Designing a minibinder for a putative glucan synthesis protein

The target is a putative glucan synthesis protein from Nostocales, or possibly one domain of it. Its binding site consists mostly of loops and strands, with hydrophobic patches among polar and acidic residues.

Target sequence: MSKYKQKIELLKGYCIIPIKPKVDYEEYIKNLENETTCELPPDYLEFILNYSGFAFNNVVYNFFNSYEESDEQLLSVCFGMLPGNGYDLIRNYHTFKDRIPPNFLPIACDAFGNLVCLSVHGEDKGCVYFWQHDAEETIGEKLSKYPEDIHLVSKFFYEFINSLEKYEEDDDE

Starting binder, 79 residues: MELIEELLEELKNAKKYKNKKKMMYKINKKLEKVEEEASKKELKYLYESIKYLKKIGIITTIAKYLLMRVKYEIKQKEE

Backbone model:
């Protein structure tokens, strides 16, 4: 029984594609670790073995931005072992590897292309980060000189998942 | 079918939102109601309509996510 199951069910997440047979998963993980030259953190490995390619509606997490203010970000999809799918782990690694720090593995995204990344090497191995996609896709306004903003979210993947909450609109409308 | 047309109208007006989270929240709430109530045929109509809105540039970045959700719901109703 996965330690993530209760949290995922509370958030009403759903699996995009069924988990592949054991033989396929072993080969996929070997390829992923070879491509990234890493051994995946154990808590993350447990997650993708149970929830390969997973999605949420209106779920958020928080981190402190460059001004030490709390910033709340949507989480829409956790990447998985999904060959041929746009939410595939290896595919997204290659799509973004030249735009993110070399020790980062993209593991999730929102609907706007911003990433959640896991550090898989070095002194910060296991840490989870937010990576902002180019700011120009926002409403418009000015181009940022620093389009790849990076912010620490959690010190390990299990902490990240446990921090997820349902988002409720609390506005004056 | 009324719920689907309301959702499509919200998508056509998505650029009017200043706040991306508020925009996605409203879209997601309408989509949740559609996913609960719509028939498989209605969901296929929605899927093709979202593809069209993407093709003509009305929605772009969020379309991938929305098409994934609608496709999943169509599969859930294949019984």
């Amino acid at each position: 029984m996965s330690k993530y199951k209760q949290k995922i069910e509370l958030l009403k997440g759903y699996c995009i594609i069924p988990i592949k047979p054991k033989v396929d998963y072993e080969e996929y993980i070997k390829n992923l670790e070879n491509e990234t030259t890493c051994e995946l953190p154990p808590d993350y490995l447990e997650f993708i073995l149970n929830y390969s390619g997973f999605a949420f509606n209106n779920v958020v997490y928080n981190f402190f931005n460059s001004y030490e203010e709390s910033d709340e970000q949507l989480l829409s999809v956790c990447f998985g072992m999904l060959p041929g799918n746009g939410y595939d782990l290896i595919r997204n690694y290659h799509t973004f590897k030249d735009r993110i720090p070399p020790n980062f593995l993209p593991i999730a995204c929102d609907a706007f292309g911003n990433l959640v990344c896991l550090s898989v090497h070095g002194e910060d191995k296991g840490c989870v980060y937010f990576w902002q996609h180019d700011a120009e896709e926002t409403i418009g306004e000015k181009l940022s000189k620093y389009p790849e903003d990076i912010h620490l979210v959690s010190k390990f993947f299990y902490e990240f998942i446990n921090s997820l909450e349902k988002y409720e609109e609390d506005d004056d409308e | 079918m009324e719920l689907i047309e309301e959702l499509l109208e919200e998508l056509k007006n998505a650029k009017k939102y200043k706040n991306k989270k508020k925009m996605m929240y409203k879209i997601n709430k309408k989509l949740e109601k559609v996913e609960e109530e719509a028939s498989k045929k209605e969901l296929k109509y929605l899927y093709e309509s979202i593809k069209y809105l993407k093709k003509i540039g009305i929605i772009t970045t969020i379309a991938k996510y929305l098409l994934m959700r609608v496709k999943y719901e169509i599969k859930q109703k294949e019984e």

The binder's helix 2 lies against target Leu74, Phe112 and the acidic tail, while helix 4 meets target Tyr14, Ile16, Asn57 and Tyr87. All structures and binding outcomes here are predictions, with no experimental measurements behind them. Each mutant is made from, and compared with, the running best, initially the starting binder.

Q: Binder Lys20 rests on target Phe112, and binder Arg69 hydrogen-bonds to target Asn57. Could K20V with R69N boost predicted affinity?

A: No, predicted binding falls sharply, and both are dropped. No reliable pose emerges, so contacts cannot explain the loss.

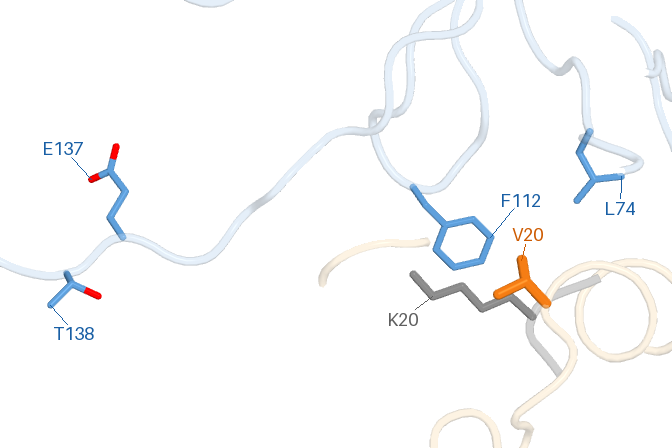
K20V is shown with target Leu74, Phe112, Glu137 and Thr138, the old side chain in gray, the new in orange and the target's residues in blue. Dashes in these pictures mark polar contacts in a single prediction; the text goes by what most predictions agree on, which may be fewer bonds.

Q: Binder Lys20 and Met24 both touch target Phe112, and the methionine also meets target Leu74 and Ala111. Does K20L with M24I strengthen or weaken the modelled complex?

A: It weakens the modelled complex, and the starting binder stays. The pose is uncertain. Both pairs that replace Lys20 fare badly, suggesting it matters, though neither isolates it.

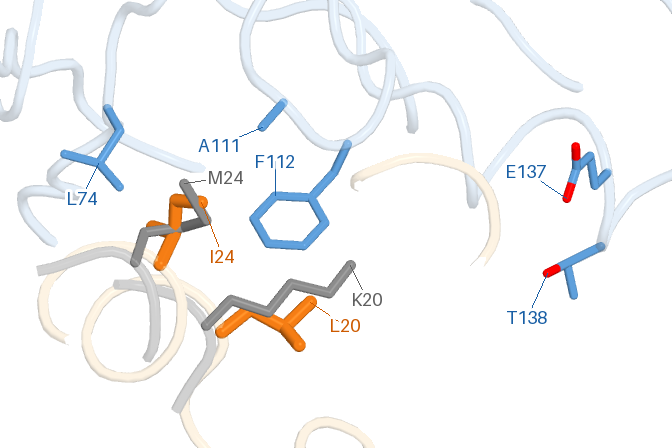
M24I and K20L are shown near target Leu74, Ala111 and Phe112.

Q: What verdict would you give R69H, which replaces the binder arginine bonded to target Asn57?

A: Neutral; predicted binding is about flat, and Arg69 stays. Binder His69 instead packs against and hydrogen-bonds to target Tyr14, while binder Lys21 gains a hydrogen bond to target Ser70. These gains may offset the lost bond.

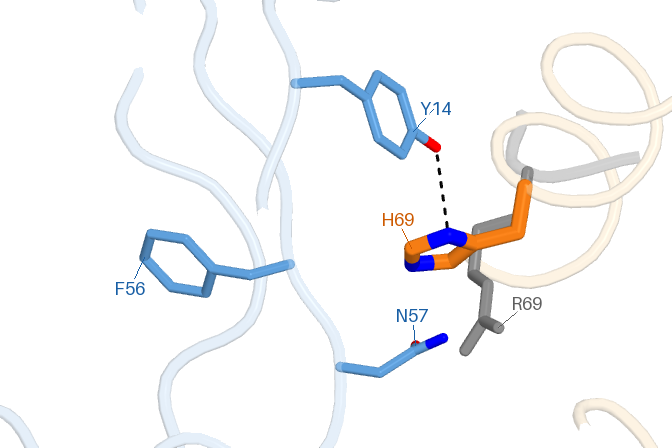
R69H is shown with target Tyr14, Phe56 and Asn57.

Q: Binder Lys22 lies against Glu169 in the target's tail. Could K22Y boost predicted affinity?

A: Yes, binding is predicted to rise, and this mutant becomes the running best. Tyr22 touches the same glutamate, so the contacts offer no clear explanation. Perhaps the ring provides a broader packing surface.

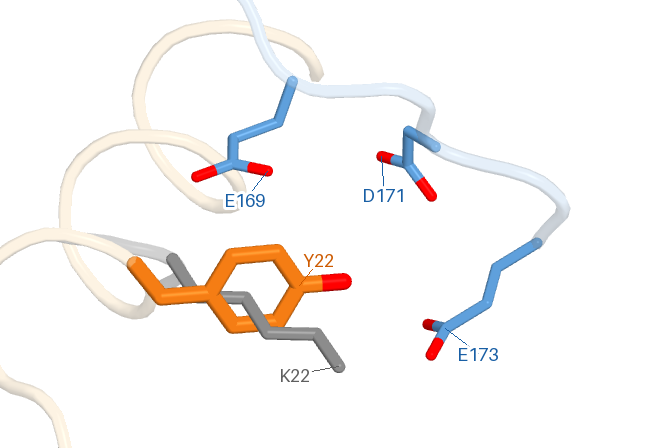
K22Y is shown with target Glu169, Asp171 and Glu173.

Q: Binder Ile62 sits against target Ala111 and Phe112, and binder Met68 against target Ile16, Ala55 and Tyr87. Does I62V with M68R strengthen or weaken the modelled complex?

A: It weakens the modelled complex greatly, and neither is kept. There is no dependable pose. Placing a charge in a hydrophobic patch may be costly, though shortening Ile62 could also contribute.

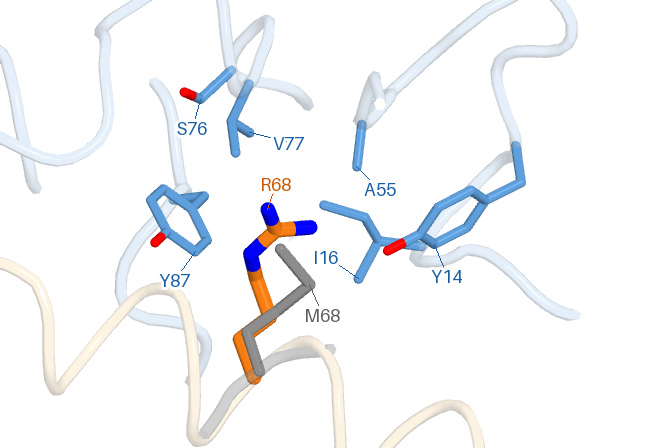
M68R, overlaid on the earlier design's pose, is shown near target Ile16, Ala55 and Tyr87.

Q: Binder Lys21 forms a salt bridge with target Glu72 and touches target Leu74 and Tyr167, while binder Lys75 has no lasting contact. What verdict would you give K21I with K75Y?

A: Favourable; predicted binding goes up, and both carry forward. Ile21 gives up the salt bridge but keeps those neighbours and adds target Val60 and Gln73. Binder Tyr75 reaches target Pro18 and Ile19. Added hydrophobic packing plausibly outweighs the lost polar contacts, though neither mutation can be credited alone.

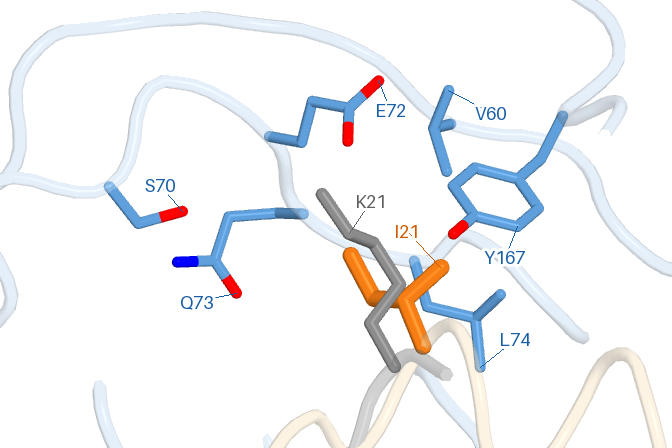
K21I is shown with target Val60, Glu72, Gln73, Leu74 and Tyr167.

Q: Binder Arg69 leans on and hydrogen-bonds to target Asn57, and binder Tyr72 touches target Tyr14 and Pro18. Could R69K with Y72L boost predicted affinity?

A: Yes, binding is expected to improve, and both join the running best. Lys69 keeps the hydrogen bond, while Leu72 retains both neighbours and adds target Ile16, perhaps fitting that patch more closely. Elsewhere, binder Lys26 gains a salt bridge to target Asp171, and binder Ile62 a backbone hydrogen bond to target Ala111.

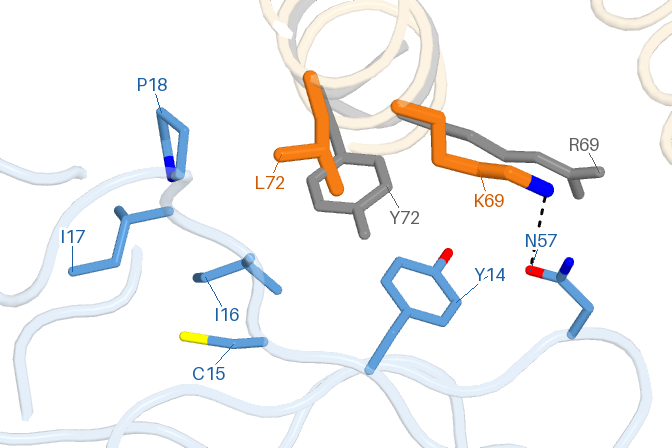
Y72L and R69K are shown with target Tyr14, Ile16, Pro18 and Asn57.

Q: Binder Tyr22 rests on target Glu169, and binder Lys69 bonds to target Asn57. Does Y22P with K69M strengthen or weaken the modelled complex?

A: It weakens the modelled complex severely, and both are discarded. Pro22 only grazes the target's tail, Met69 trades the hydrogen bond for contact with target Tyr14, and the salt bridge to target Asp171 disappears. Proline may also disturb helix 2.

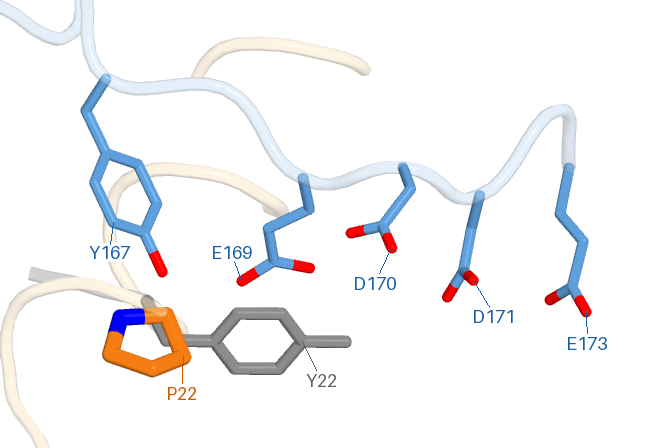
Y22P is shown with target Tyr167, Glu169 and Asp171.

Q: Binder Met23 touches target Phe112, and binder Lys69 bonds to target Asn57. What verdict would you give M23L with K69L?

A: Unfavourable; predicted binding drops steeply, and the running best stands. Neither leucine holds a lasting contact, and the binder shifts on the target. The two lost contacts may have helped anchor the helices.

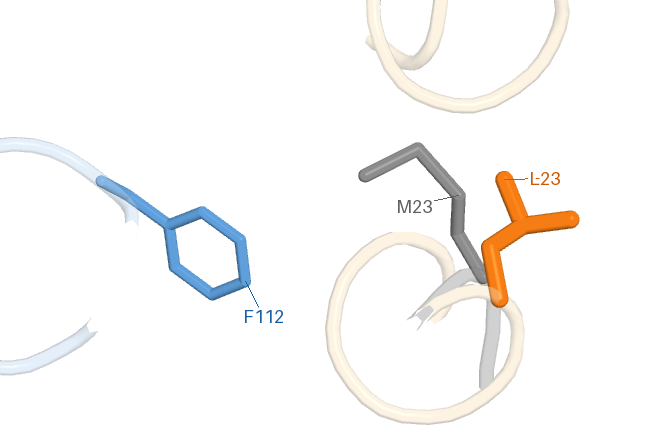
M23L is shown with target Phe112.

Q: Binder Tyr22 meets target Glu169, while binder Ile62 nestles against target Ala111 and Phe112, with a backbone bond to the alanine. Could Y22L with I62Q boost predicted affinity?

A: No, predicted binding is much weaker, and both are dropped. The pose is unreliable. Polar glutamine may suit that hydrophobic spot poorly, but losing the tyrosine could matter too.

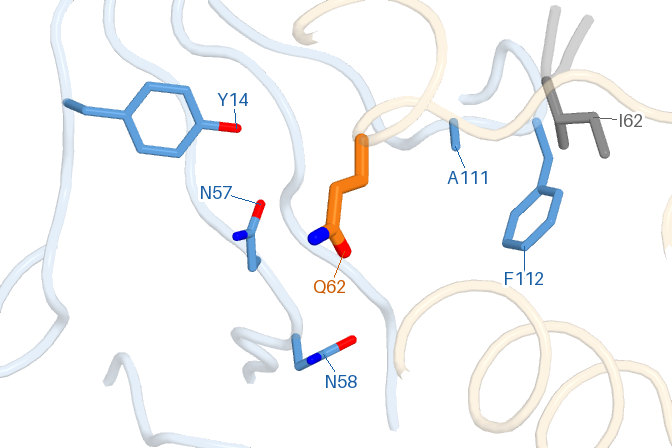
I62Q, overlaid on the earlier design's pose, is shown near target Ala111 and Phe112.

Q: Binder Tyr25 touches target Asn58, Tyr167 and Glu169 and hydrogen-bonds to that glutamate's backbone, while binder Glu32 just brushes target Asn57. Does Y25M with E32Q strengthen or weaken the modelled complex?

A: It weakens the modelled complex, so neither is retained. Met25 keeps the same neighbours without the hydrogen bond, and Gln32 makes no persistent contact. That missing bond may explain the decline, along with lost bonds to target Asp171 and Ala111.

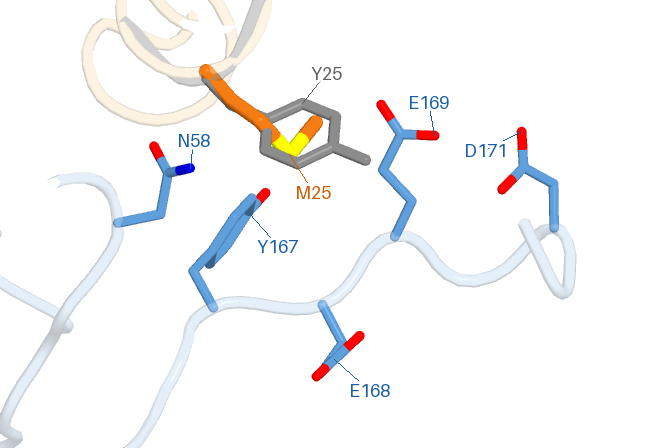
Y25M is shown with target Asn58, Tyr167 and Glu169.

Q: Binder Ile21 lies among target Val60, Glu72, Gln73, Leu74 and Tyr167, and binder Leu72 against target Tyr14, Ile16 and Pro18. What verdict would you give I21Y with L72W?

A: Unfavourable; predicted binding goes down sharply, and both are rejected. No trustworthy pose results. One or both rings may be too bulky for these patches.

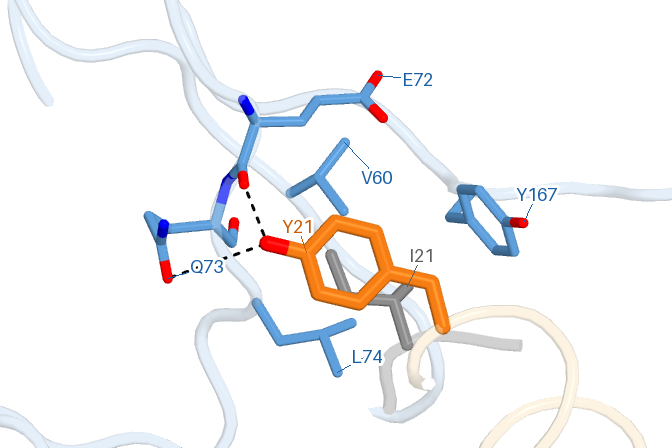
I21Y is shown with target Val60, Glu72, Gln73, Leu74 and Tyr167.

Q: Binder Asn28 hydrogen-bonds to target Asn58, and binder Leu72 covers target Tyr14, Ile16 and Pro18. Could N28Q with L72Q boost predicted affinity?

A: No, binding is predicted to fall, and the running best is unchanged. Gln28 hydrogen-bonds to target Asn57, and Gln72 to the backbone of target Cys15, but the latter glutamine leaves target Tyr14 and Pro18. The new bonds apparently fail to repay lost packing and the lost salt bridge to target Asp171.

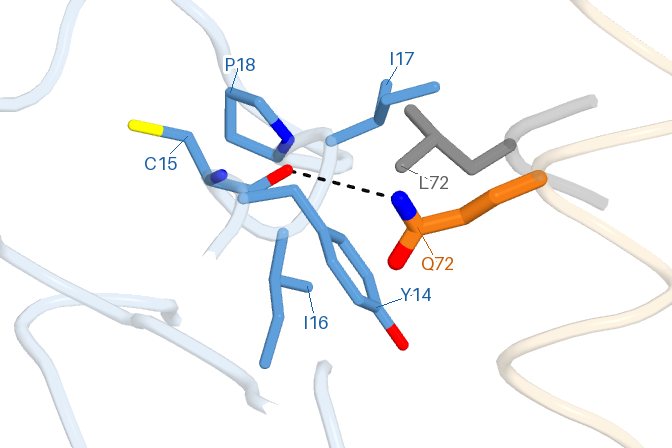
L72Q is shown with target Tyr14, Cys15, Ile16, Ile17 and Pro18.

Q: Does L72Y alone, replacing the binder leucine on target Tyr14, Ile16 and Pro18, strengthen or weaken the modelled complex?

A: It weakens the modelled complex, and Leu72 stays. Tyrosine misses target Ile16, and backbone hydrogen bonds involving target Ala111 and Tyr87 vanish. This reversion isolates position 72, suggesting that leucine's fit contributed to the earlier gain.

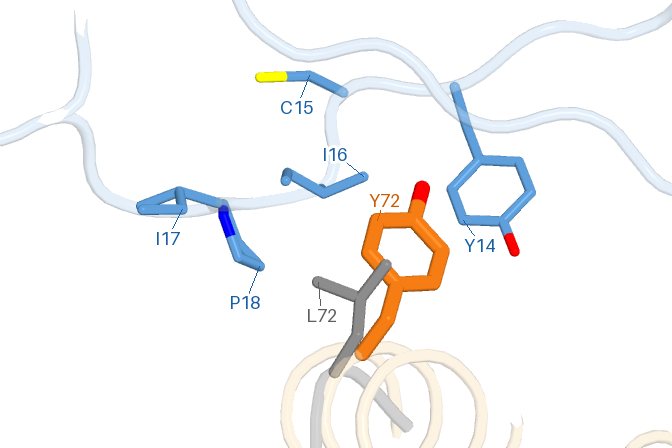
L72Y is shown with target Tyr14, Ile16 and Pro18.

Q: Binder Ile62 contacts target Ala111 and Phe112, while binder Lys64 touches target Gly86 and Tyr87 and bonds to the glycine's backbone. What verdict would you give I62L with K64R?

A: Neutral; predicted binding stays about level, and neither is adopted. Some packing is lost, but the hydrogen bonds to the backbones of target Ala111 and Gly86 survive, which may be why these conservative mutations are tolerated.

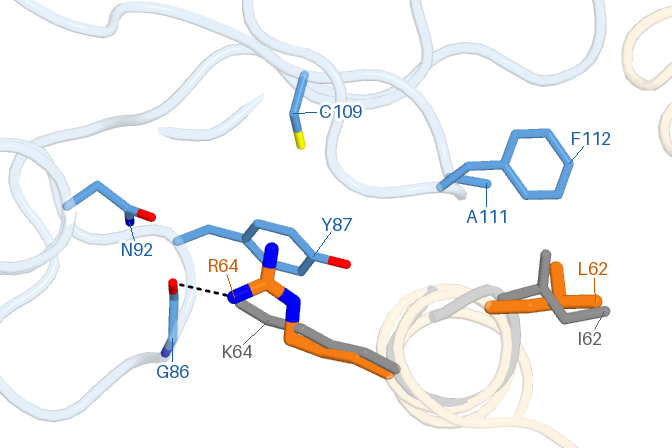
K64R and I62L are shown with target Gly86, Tyr87, Ala111 and Phe112.

The overall best carries K21I, K22Y, R69K, Y72L and K75Y. It is predicted to bind far better than the starting binder, with a confidently modelled interface.

Final binder: MELIEELLEELKNAKKYKNKIYMMYKINKKLEKVEEEASKKELKYLYESIKYLKKIGIITTIAKYLLMKVKLEIYQKEE

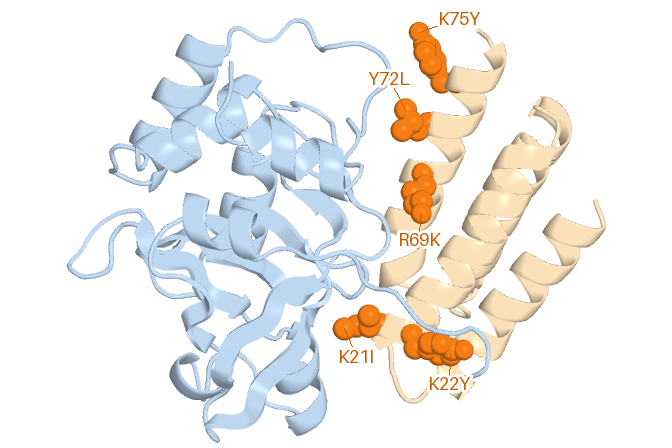
The final complex is shown with the target in pale blue, the binder in pale orange and the mutated side chains as orange spheres.

On binder helix 2, the predictions favour isoleucine at 21 against target Val60 and Leu74, and tyrosines at 22 and 25 along the target's tail. They also favour keeping binder Lys20, Met23 and Met24 around target Phe112, with binder Lys20 and Lys26 pairing with target Asp134 and Asp171 respectively.

On helix 4, they favour isoleucine or leucine at 62, lysine or arginine at 64, and a hydrogen-bond donor such as lysine at 69 for target Asn57. Binder Met68, Leu72 and Tyr75 supply hydrophobic cover for the target loop from Tyr14 to Ile19.

The predictions argue against aromatic or polar replacements for binder Leu72, a ring at 21, proline at 22, glutamine at 62, a charge at 68, and purely hydrophobic residues at 20 or 69. Most of these warnings come from paired mutations, so the firmest individual preferences are tyrosine over lysine at 22 and leucine over tyrosine at 72.